Designing a minibinder against an MBL fold metallo-hydrolase

A lone tryptophan marked the site, on a strand of an MBL fold metallo-hydrolase from Cupriavidus campinensis. Around it, the target offered strands rich in valine and isoleucine, with backbone edges open to hydrogen bonding. All the structures and binding outcomes here came from computation, and none was measured.

The target sequence: MVPSHYATRIGDIEVMVISDGAIPVPANVLGTNVDSAVRDAALRGRFLPDVIDWGLNVVVVRSGGRTILIDAGMGSEMPESTRTGRLALRLKGAGIHPGTVTDVIATHIHMDHIGGLLDERLRSQMRPDLRVHVSHTDVEFFESPDFSHNTFNGIQDIIRTSARNFLDAYKSELRPFDKECQVAPGVVVTLTGGHTPGHSMVRVASGGNG

The starting minibinder, 73 residues long: SSSVELEIYTFFVVFFDGDGNPDLAFSVLLLERRDGELYPIVVHPERDPDTGEEYLYVYIYKDGKLVLKERRR

Here is the predicted structure of the unmutated complex.
Amino acid sequence: MVPSHYATRIGDIEVMVISDGAIPVPANVLGTNVDSAVRDAALRGRFLPDVIDWGLNVVVVRSGGRTILIDAGMGSEMPESTRTGRLALRLKGAGIHPGTVTDVIATHIHMDHIGGLLDERLRSQMRPDLRVHVSHTDVEFFESPDFSHNTFNGIQDIIRTSARNFLDAYKSELRPFDKECQVAPGVVVTLTGGHTPGHSMVRVASGGNG
Amino acid sequence: SSSVELEIYTFFVVFFDGDGNPDLAFSVLLLERRDGELYPIVVHPERDPDTGEEYLYVYIYKDGKLVLKERRR
């Protein structure tokens, strides 16, 4: 029996990491801002893989009677991805029933982070008073996305469709925030920008000023 | 009294080389802050190419390097 501790506790706040799976992607997709000559030399050396695993992770946070999912994985939004969409099963395996989830924080509106909310195995068990927190900036961007500045031509239609479906499906549950939002005691989501215009991160804090 | 904060990033790119130094990867970063000092924890899923079994690898930083703390099936 080997204990597994990728959970941590910040005071009385529990934090647990659950993997939705991974997708193999070409390494050059991720290094667009890295010097191409350096990347090409490393690949010729045969010590850097041409293909990497794109990990899709979800974090569960429990605080103040709230059970919060940070992201929700791929669901079934990319059928060719046979190694993703595992969140519903893995939540059950961790003893977390979807009906106990009070809040979802979407870090950004891409299919691999909100897709599980469109998967009926998870969605059908979600409670009617669920709150879905997402940056207002991402909501605005993904209502009419401008993909003219990215290199994802092969998947941009999937991204657009999944974002539309998510925004339509969760219109009444959405709780957009401008710069930040306290979701539970000691749990704050904050706009960072970067990957998408409304990309966000979560901070958990307890103690200190009690 | 001490303060402890955690920053949670669910989209985090880490570069590993072939002998345990960083390569290119997607992971969760749990950035724990204790009294102003940072203790990064990197969680990375990886598939065994022979069996297809996925493992969740948990790394911590020691002396400026990622060190494998545990692996879970």
């Amino acid at each position: 029996m080997v204990p597994s501790h990728y959970a941590t506790r910040i005071g009385d706040i529990e934090v647990m990491v659950i993997s939705d799976g991974a997708i193999p992607v070409p390494a050059n997709v991720l290094g667009t801002n890295v010097d191409s000559a350096v990347r090409d030399a490393a690949l010729r050396g045969r010590f850097l893989p041409d293909v990497i695993d794109w990990g899709l992770n979800v974090v569960v946070v429990r605080s103040g009677g709230r059970t919060i999912l940070i992201d929700a994985g791929m669901g079934s939004e990319m059928p060719e991805s046979t190694r993703t969409g595992r969140l519903a099963l893995r939540l059950k395996g961790a003893g977390i029933h979807p009906g106990t989830v009070t809040d979802v924080i979407a870090t950004h509106i891409h299919m691999d982070h909100i897709g599980g909310l469109l998967d009926e195995r998870l969605r059908s068990q979600m409670r009617p008073d669920l709150r879905v927190h997402v940056s207002h900036t991402d909501v605005e961007f993904f209502e009419s996305p401008d993909f003219s500045h990215n290199t994802f031509n092969g998947i941009q239609d999937i991204i657009r469709t999944s974002a539309r479906n998510f925004l339509d499906a969760y219109k009444s549950e959405l709780r957009p925030f401008d710069k930040e939002c306290q979701v539970a005691p000691g749990v704050v989501v904050t706009l960072t920008g970067g990957h998408t215009p409304g990309h966000s991160m979560v901070r958990v804090a307890s103690g200190g000023n009690g | 009294s001490s303060s402890v904060e955690l920053e949670i990033y669910t989209f985090f790119v880490v570069f590993f080389d072939g002998d345990g130094n960083p390569d290119l990867a997607f992971s969760v970063l749990l950035l724990e802050r204790r009294d102003g000092e940072l203790y990064p924890i990197v969680v990375h899923p990886e598939r065994d190419p022979d069996t297809g079994e996925e493992y969740l690898y948990v790394y911590i930083y020691k002396d400026g390097k990622l060190v494998l703390k545990e692996r879970r099936r």

At the start, the binder's first strand paired with the target's backbone at V202, V204 and S206. Its middle strands covered the region around the tryptophan, target W54, and its later strands lay against target H5 and Y6.

Round 1. A25G left computed binding about level. In the binder's third strand, alanine had no consistent partner, and glycine only grazed target D53. Binder E7 came to rest against target R203, while the backbone of binder R47 lost its hydrogen bond to D53. The starting sequence remained the working design.

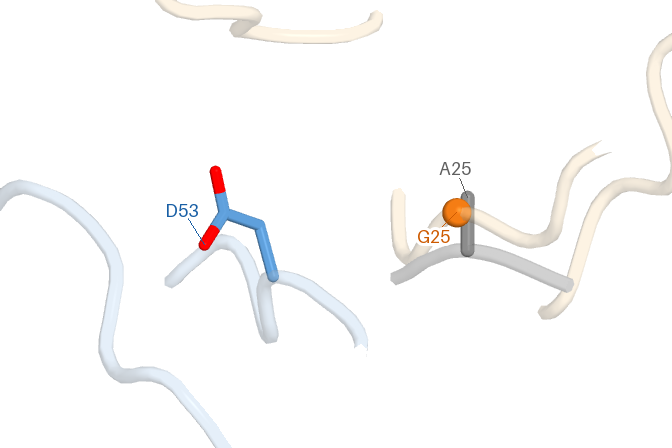
A25G beside target D53, with the old side chain in gray, the new one in orange and target residues in blue. The close-ups each come from a single predicted structure, whose polar contacts are dashed; the text goes by what most predictions agree on, which may be fewer bonds.

Round 2. With F26S, computed binding went up. The third-strand phenylalanine had lain against target L30, I52, W54 and G55. Serine instead hydrogen-bonded to target N57 and, through its backbone, to W54. The binder settled into a different position, its T10 gaining hydrogen bonds to target T107 and H199 while some hydrophobic contacts elsewhere disappeared. Removing the ring may have let the binder trade nonpolar packing for a better polar fit. The edit was kept.

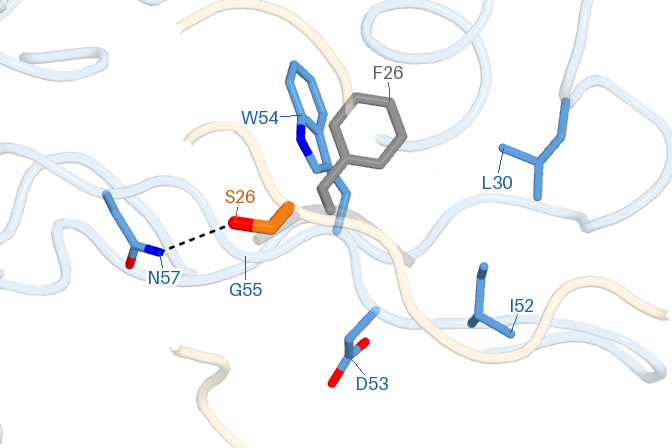
F26S with target L30, I52, D53, W54, G55 and N57.

Round 3. R72T sent computed binding up and joined the working design. In the binder's seventh strand, arginine had leaned on target Y6, whereas threonine hydrogen-bonded to the backbone of target H5. Binder H44 lost its packing against target D53, and binder R47 no longer sat near the similarly charged target R83. The new bond, the eased repulsion or both could have accounted for the gain.

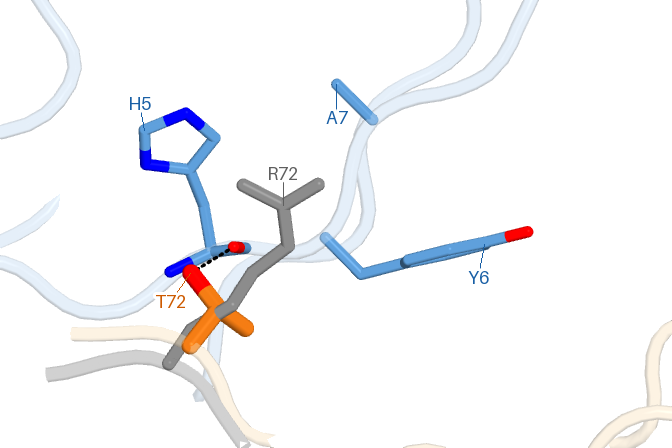
R72T with target H5, Y6 and A7.

Round 4. After P45E, computed binding was much the same. The fifth-strand proline had rested on target G55. Glutamate reached target S19 and G21, hydrogen-bonding to the serine, and formed salt bridges with target R86 and R90. The cost of drawing charged groups out of water may have offset these additions, and proline stayed.

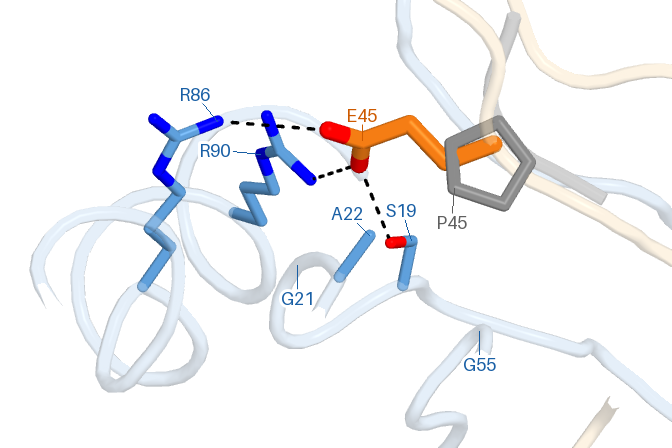
P45E with target S19, G21, G55, R86 and R90.

Round 5. R73T made little difference to computed binding and was not kept. The binder's last residue had only brushed target residues 2 to 5, and as threonine it formed a backbone hydrogen bond to target S4. Other contacts came and went, including a lost bond between binder S26 and target N57, so the changes perhaps cancelled.

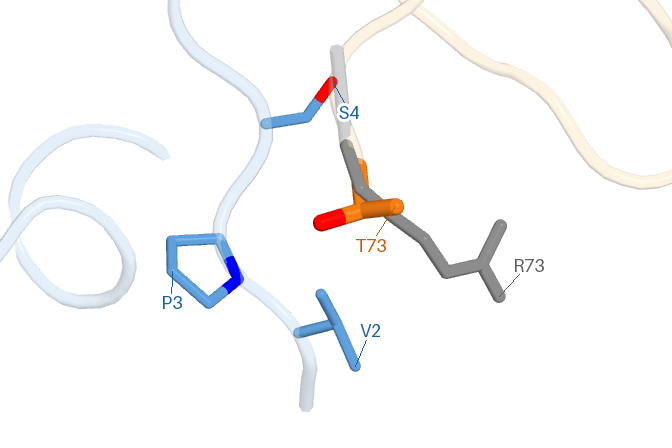
R73T with target V2, P3 and S4.

Round 6. I8F drove computed binding sharply down. In the binder's first strand, isoleucine fitted against target V59 and V202. Phenylalanine preserved those contacts and the backbone pairing, and also reached target V15, V61, I70 and V204. The ring probably crowded a hydrophobic space better suited to isoleucine, which was retained: touching more residues need not mean fitting better.

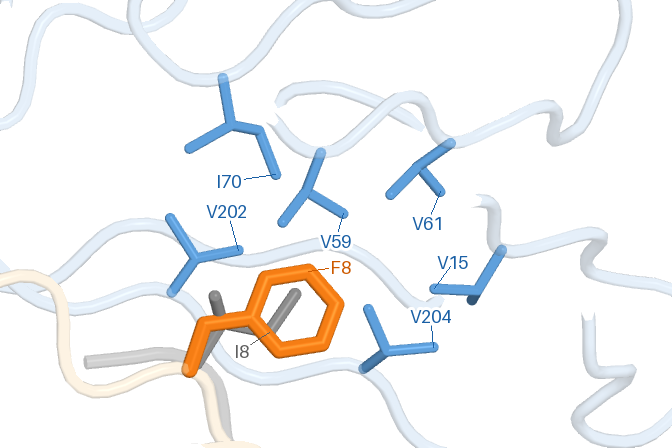
I8F among target V15, V59, V61, I70, V202 and V204.

Round 7. With R73S, computed binding held steady. Serine at the binder's tail skimmed only target P3, where arginine had loosely met several residues. Binder P22 gained contact with target A27, but binder T72 lost its bond to target H5. As with threonine, the side chain here seemed to matter little, and arginine stayed.

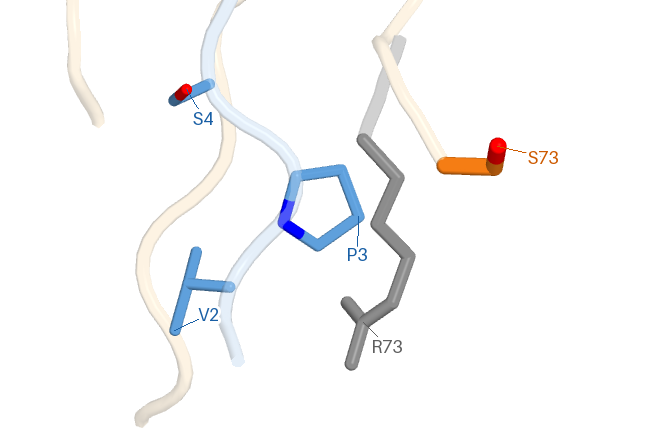
R73S with target V2, P3 and S4.

Round 8. L24V took computed binding up and was carried forward. Neither residue at this third-strand position held a lasting contact with the target, and binder L56 lost touch with target S4, so the contacts did not explain the gain. Valine's general preference for strands might have steadied the binder itself.

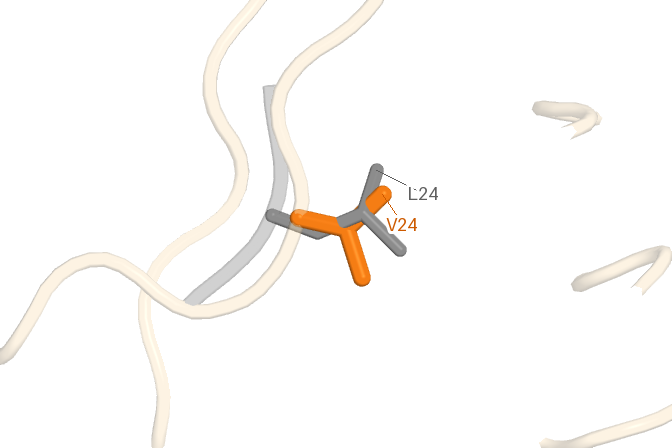
L24V, with no target residue near enough to be drawn.

Round 9. V4L left computed binding essentially unchanged. Both residues maintained the first strand's backbone bond to target S206, but leucine lost valine's contact with target I10. That side-chain contact appeared dispensable while the strands stayed paired. The working design retained valine.

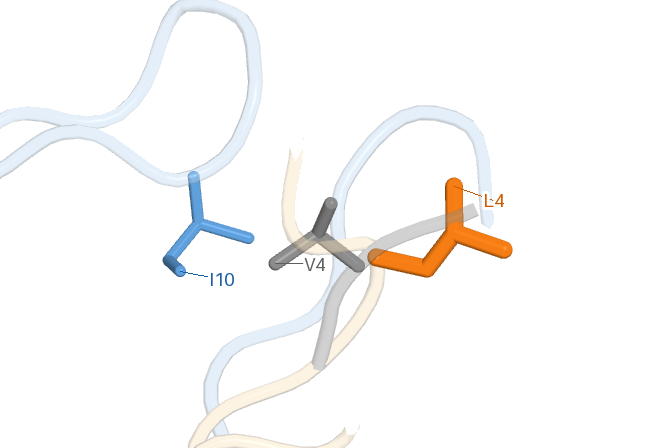
V4L beside target I10.

Round 10. Following P22Y, computed binding went a long way down, and the edit was dropped. Proline, in a binder loop, had nestled against target A27, L30 and I52. Tyrosine kept I52 but otherwise turned to target L48 and P49, and both it and binder G20 paired with the backbone of target F47. Binder P45 came away from target G55. The larger residue seemed to draw the loop into a less favorable position, despite the added contacts.

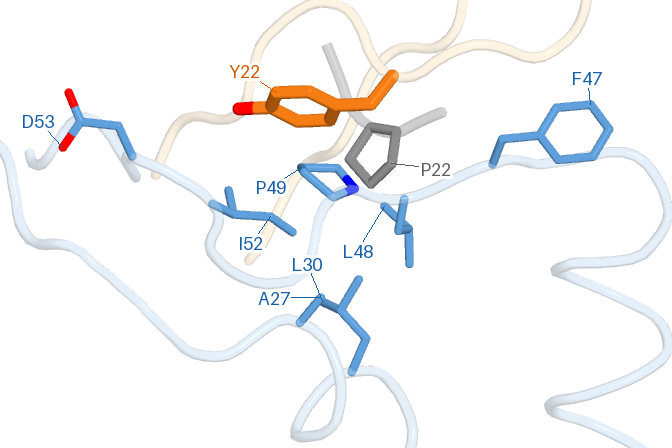
P22Y with target A27, L30, F47, L48, P49 and I52.

Round 11. I8F+H44R brought computed binding far down. Beforehand, binder I8 had sat against target V59 and V202, and binder H44, in the fifth strand, had hydrogen-bonded to the backbone of target D53. The edited binder could not be placed reliably, so its contacts were unknown. I8F had already been costly alone, but this round could not separate the two effects. Neither edit was kept.

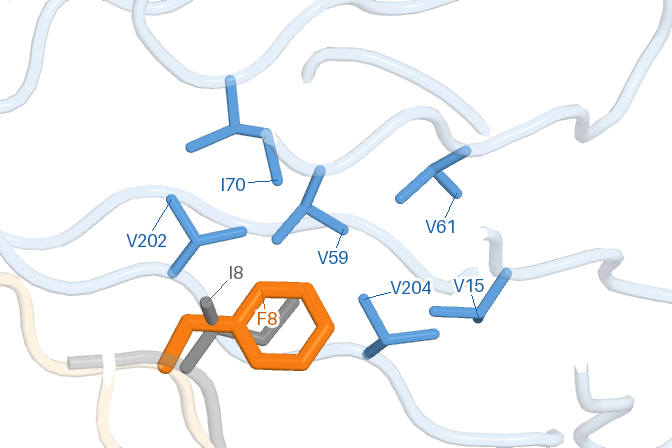
The I8F edit of I8F+H44R, with target V15, V59, V61, I70, V202 and V204.

Round 12. E54D pushed computed binding steeply down. Glutamate in the binder's sixth strand had lain against target P3, while aspartate lost that contact and made only glancing contact with target R86. With the charge unchanged, shorter reach or aspartate's poorer fit to strands was a plausible cause, though the contact changes were small for such a loss. Glutamate stayed.

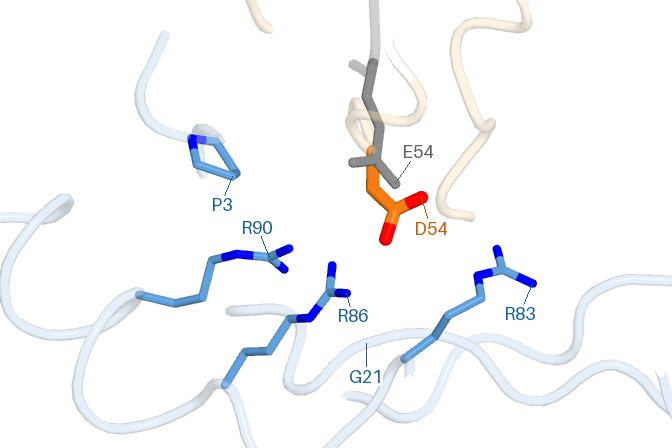
E54D with target P3, G21, R83, R86 and R90.

Round 13. With S27D, computed binding hardly moved. Like serine, aspartate in this binder loop lay against target W54 and L56 and bonded to the backbones of G55 and N57. It added contact with target H113 but lost serine's side-chain bond to G55, and binder V28 slipped off target V59. Enough of the arrangement apparently survived to make an even trade, and serine remained.

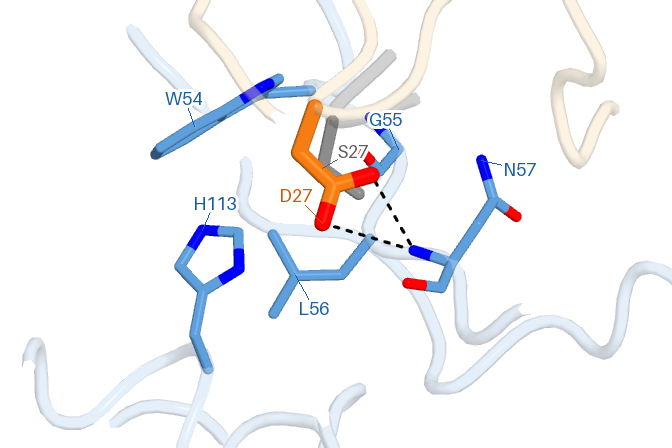
S27D with target W54, G55, L56, N57 and H113.

Round 14. L30F sent computed binding down by a wide margin and was discarded. The fourth-strand leucine had scarcely reached target Y6 and V17, whereas phenylalanine pressed against both and against V59. Meanwhile binder V4, V14 and K69 lost their contacts with target I10, L30 and Y6, respectively. The ring may have wedged other parts of the interface apart.

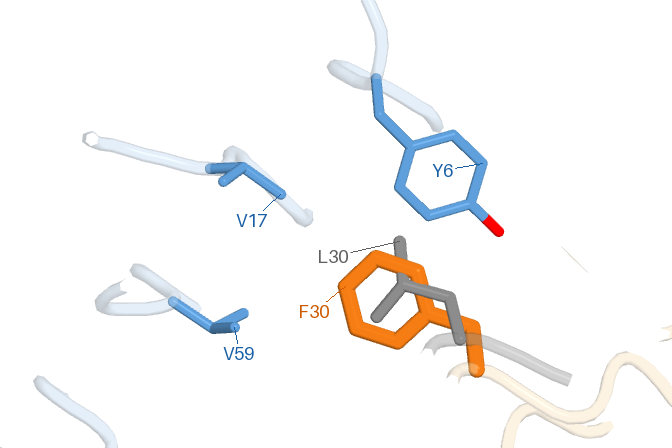
Binder edit L30F with target Y6, V17 and V59.

Round 15. With H44R alone, computed binding went down heavily. Histidine's hydrogen bond to the backbone of target D53 vanished, and arginine found no regular partner. Binder P45 also left target G55, and binder F11 left target H199. The compact ring probably offered a bonding geometry that the long, flexible arginine could not reproduce. Histidine stayed in the working design.

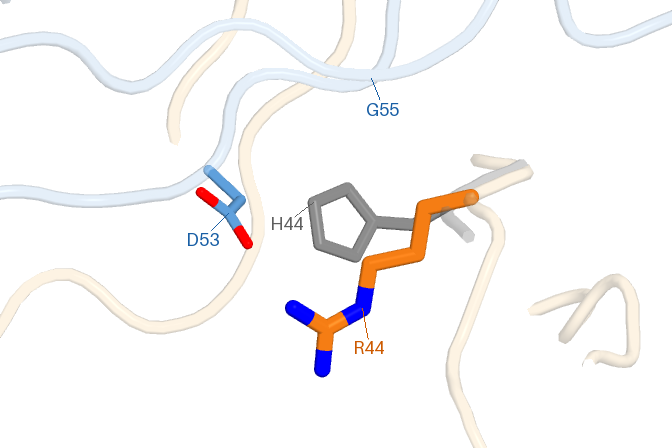
H44R with target D53 and G55.

Round 16. Y9S took computed binding far down. The first-strand tyrosine had covered target M201, a common pairing of aromatic ring and methionine, and serine appeared too short to replace it. Binder K69 also lost its bond to target Y6. New contacts, including a salt bridge from binder E5 to target R203, did not compensate, so tyrosine was retained.

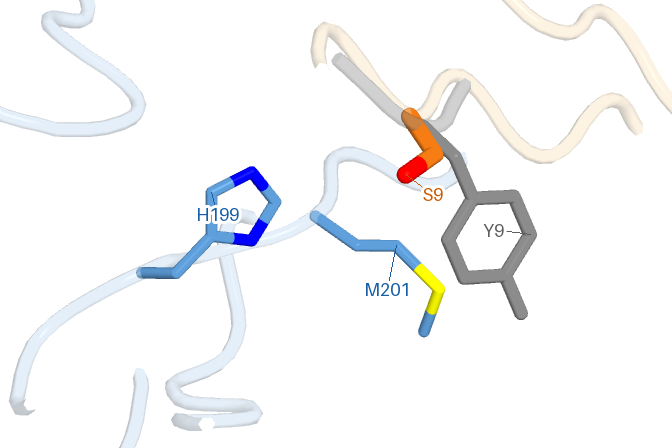
Y9S with target H199 and M201.

Round 17. After L6T, computed binding went down sharply, and the edit was set aside. Leucine in the first strand had spanned target I10 and V15. Threonine kept I10 and the backbone pairing with target V204 but fell short of V15. A smaller, more polar side chain likely left this hydrophobic patch poorly filled.

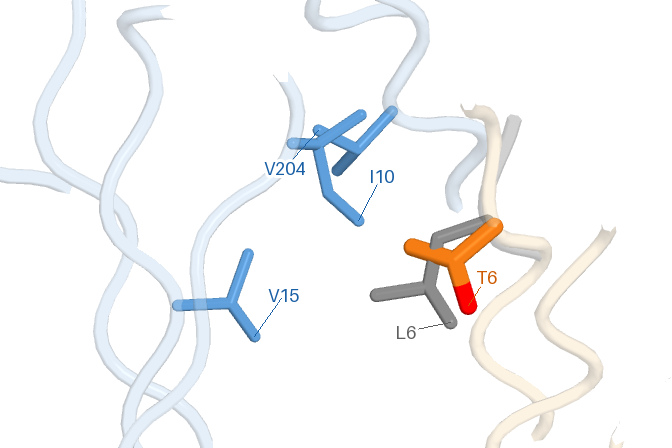
L6T with target I10, V15 and V204.

Round 18. S2D+F11G moved computed binding up, and both loop edits were kept. Binder S2 had lacked a consistent partner, and aspartate lightly met target G208 and N209. Binder F11 had leaned on target H199, while glycine merely grazed target W54. Neighboring binder T10 gained a hydrogen bond to H199. Losing the ring might have made room for that bond, but neither edit was tried alone, so the credit belonged to the pair.

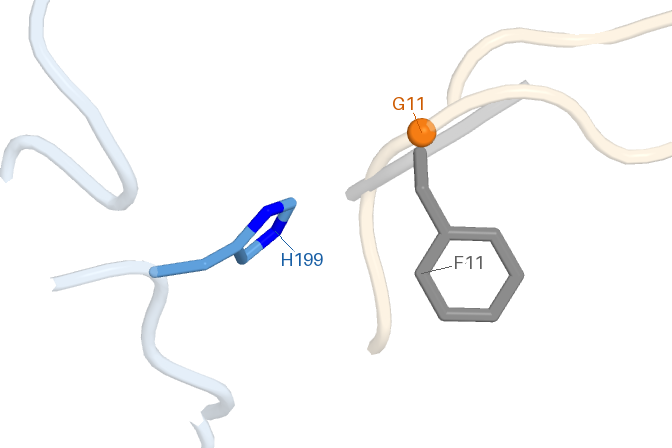
The F11G edit of S2D+F11G, beside target H199.

The best design overall carried S2D+F11G+L24V+F26S+R72T. Its computed binding was far above that of the start, and its interface was predicted with confidence.

The final sequence: SDSVELEIYTGFVVFFDGDGNPDVASSVLLLERRDGELYPIVVHPERDPDTGEEYLYVYIYKDGKLVLKERTR

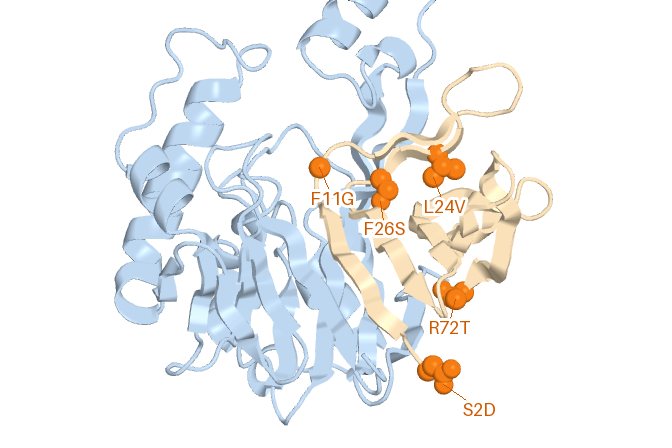
The whole final complex, with the target in pale blue, the binder in pale orange and side chains that differ from the start as orange spheres.

For this target, the predictions favored a first binder strand paired with the backbone of target V202 and V204, carrying side chains of well-matched size. That meant leucine at binder position 6 against target I10 and V15, isoleucine at 8 against V59 and V202, and an aromatic ring at 9 over M201. At the strand's end, binder T10 bonded to target T107 and H199.

Along target D53 to N57, they favored compact hydrogen-bonding residues: serine at binder position 26, serine or aspartate at 27, and histidine at 44. Near the start of the target chain, glutamate at binder position 54 and threonine at 72 were preferred. Proline at binder position 22 and valine at 24 also outperformed their alternatives, while positions 4, 25, 45 and 73 tolerated the edits tried.

The predictions argued against aromatic bulk at binder positions 8, 22 and 30, shorter side chains at 6, 9 and 54, and arginine at 44. On this surface, modelled binding depended more on how well a side chain fitted than on how much of the target it touched.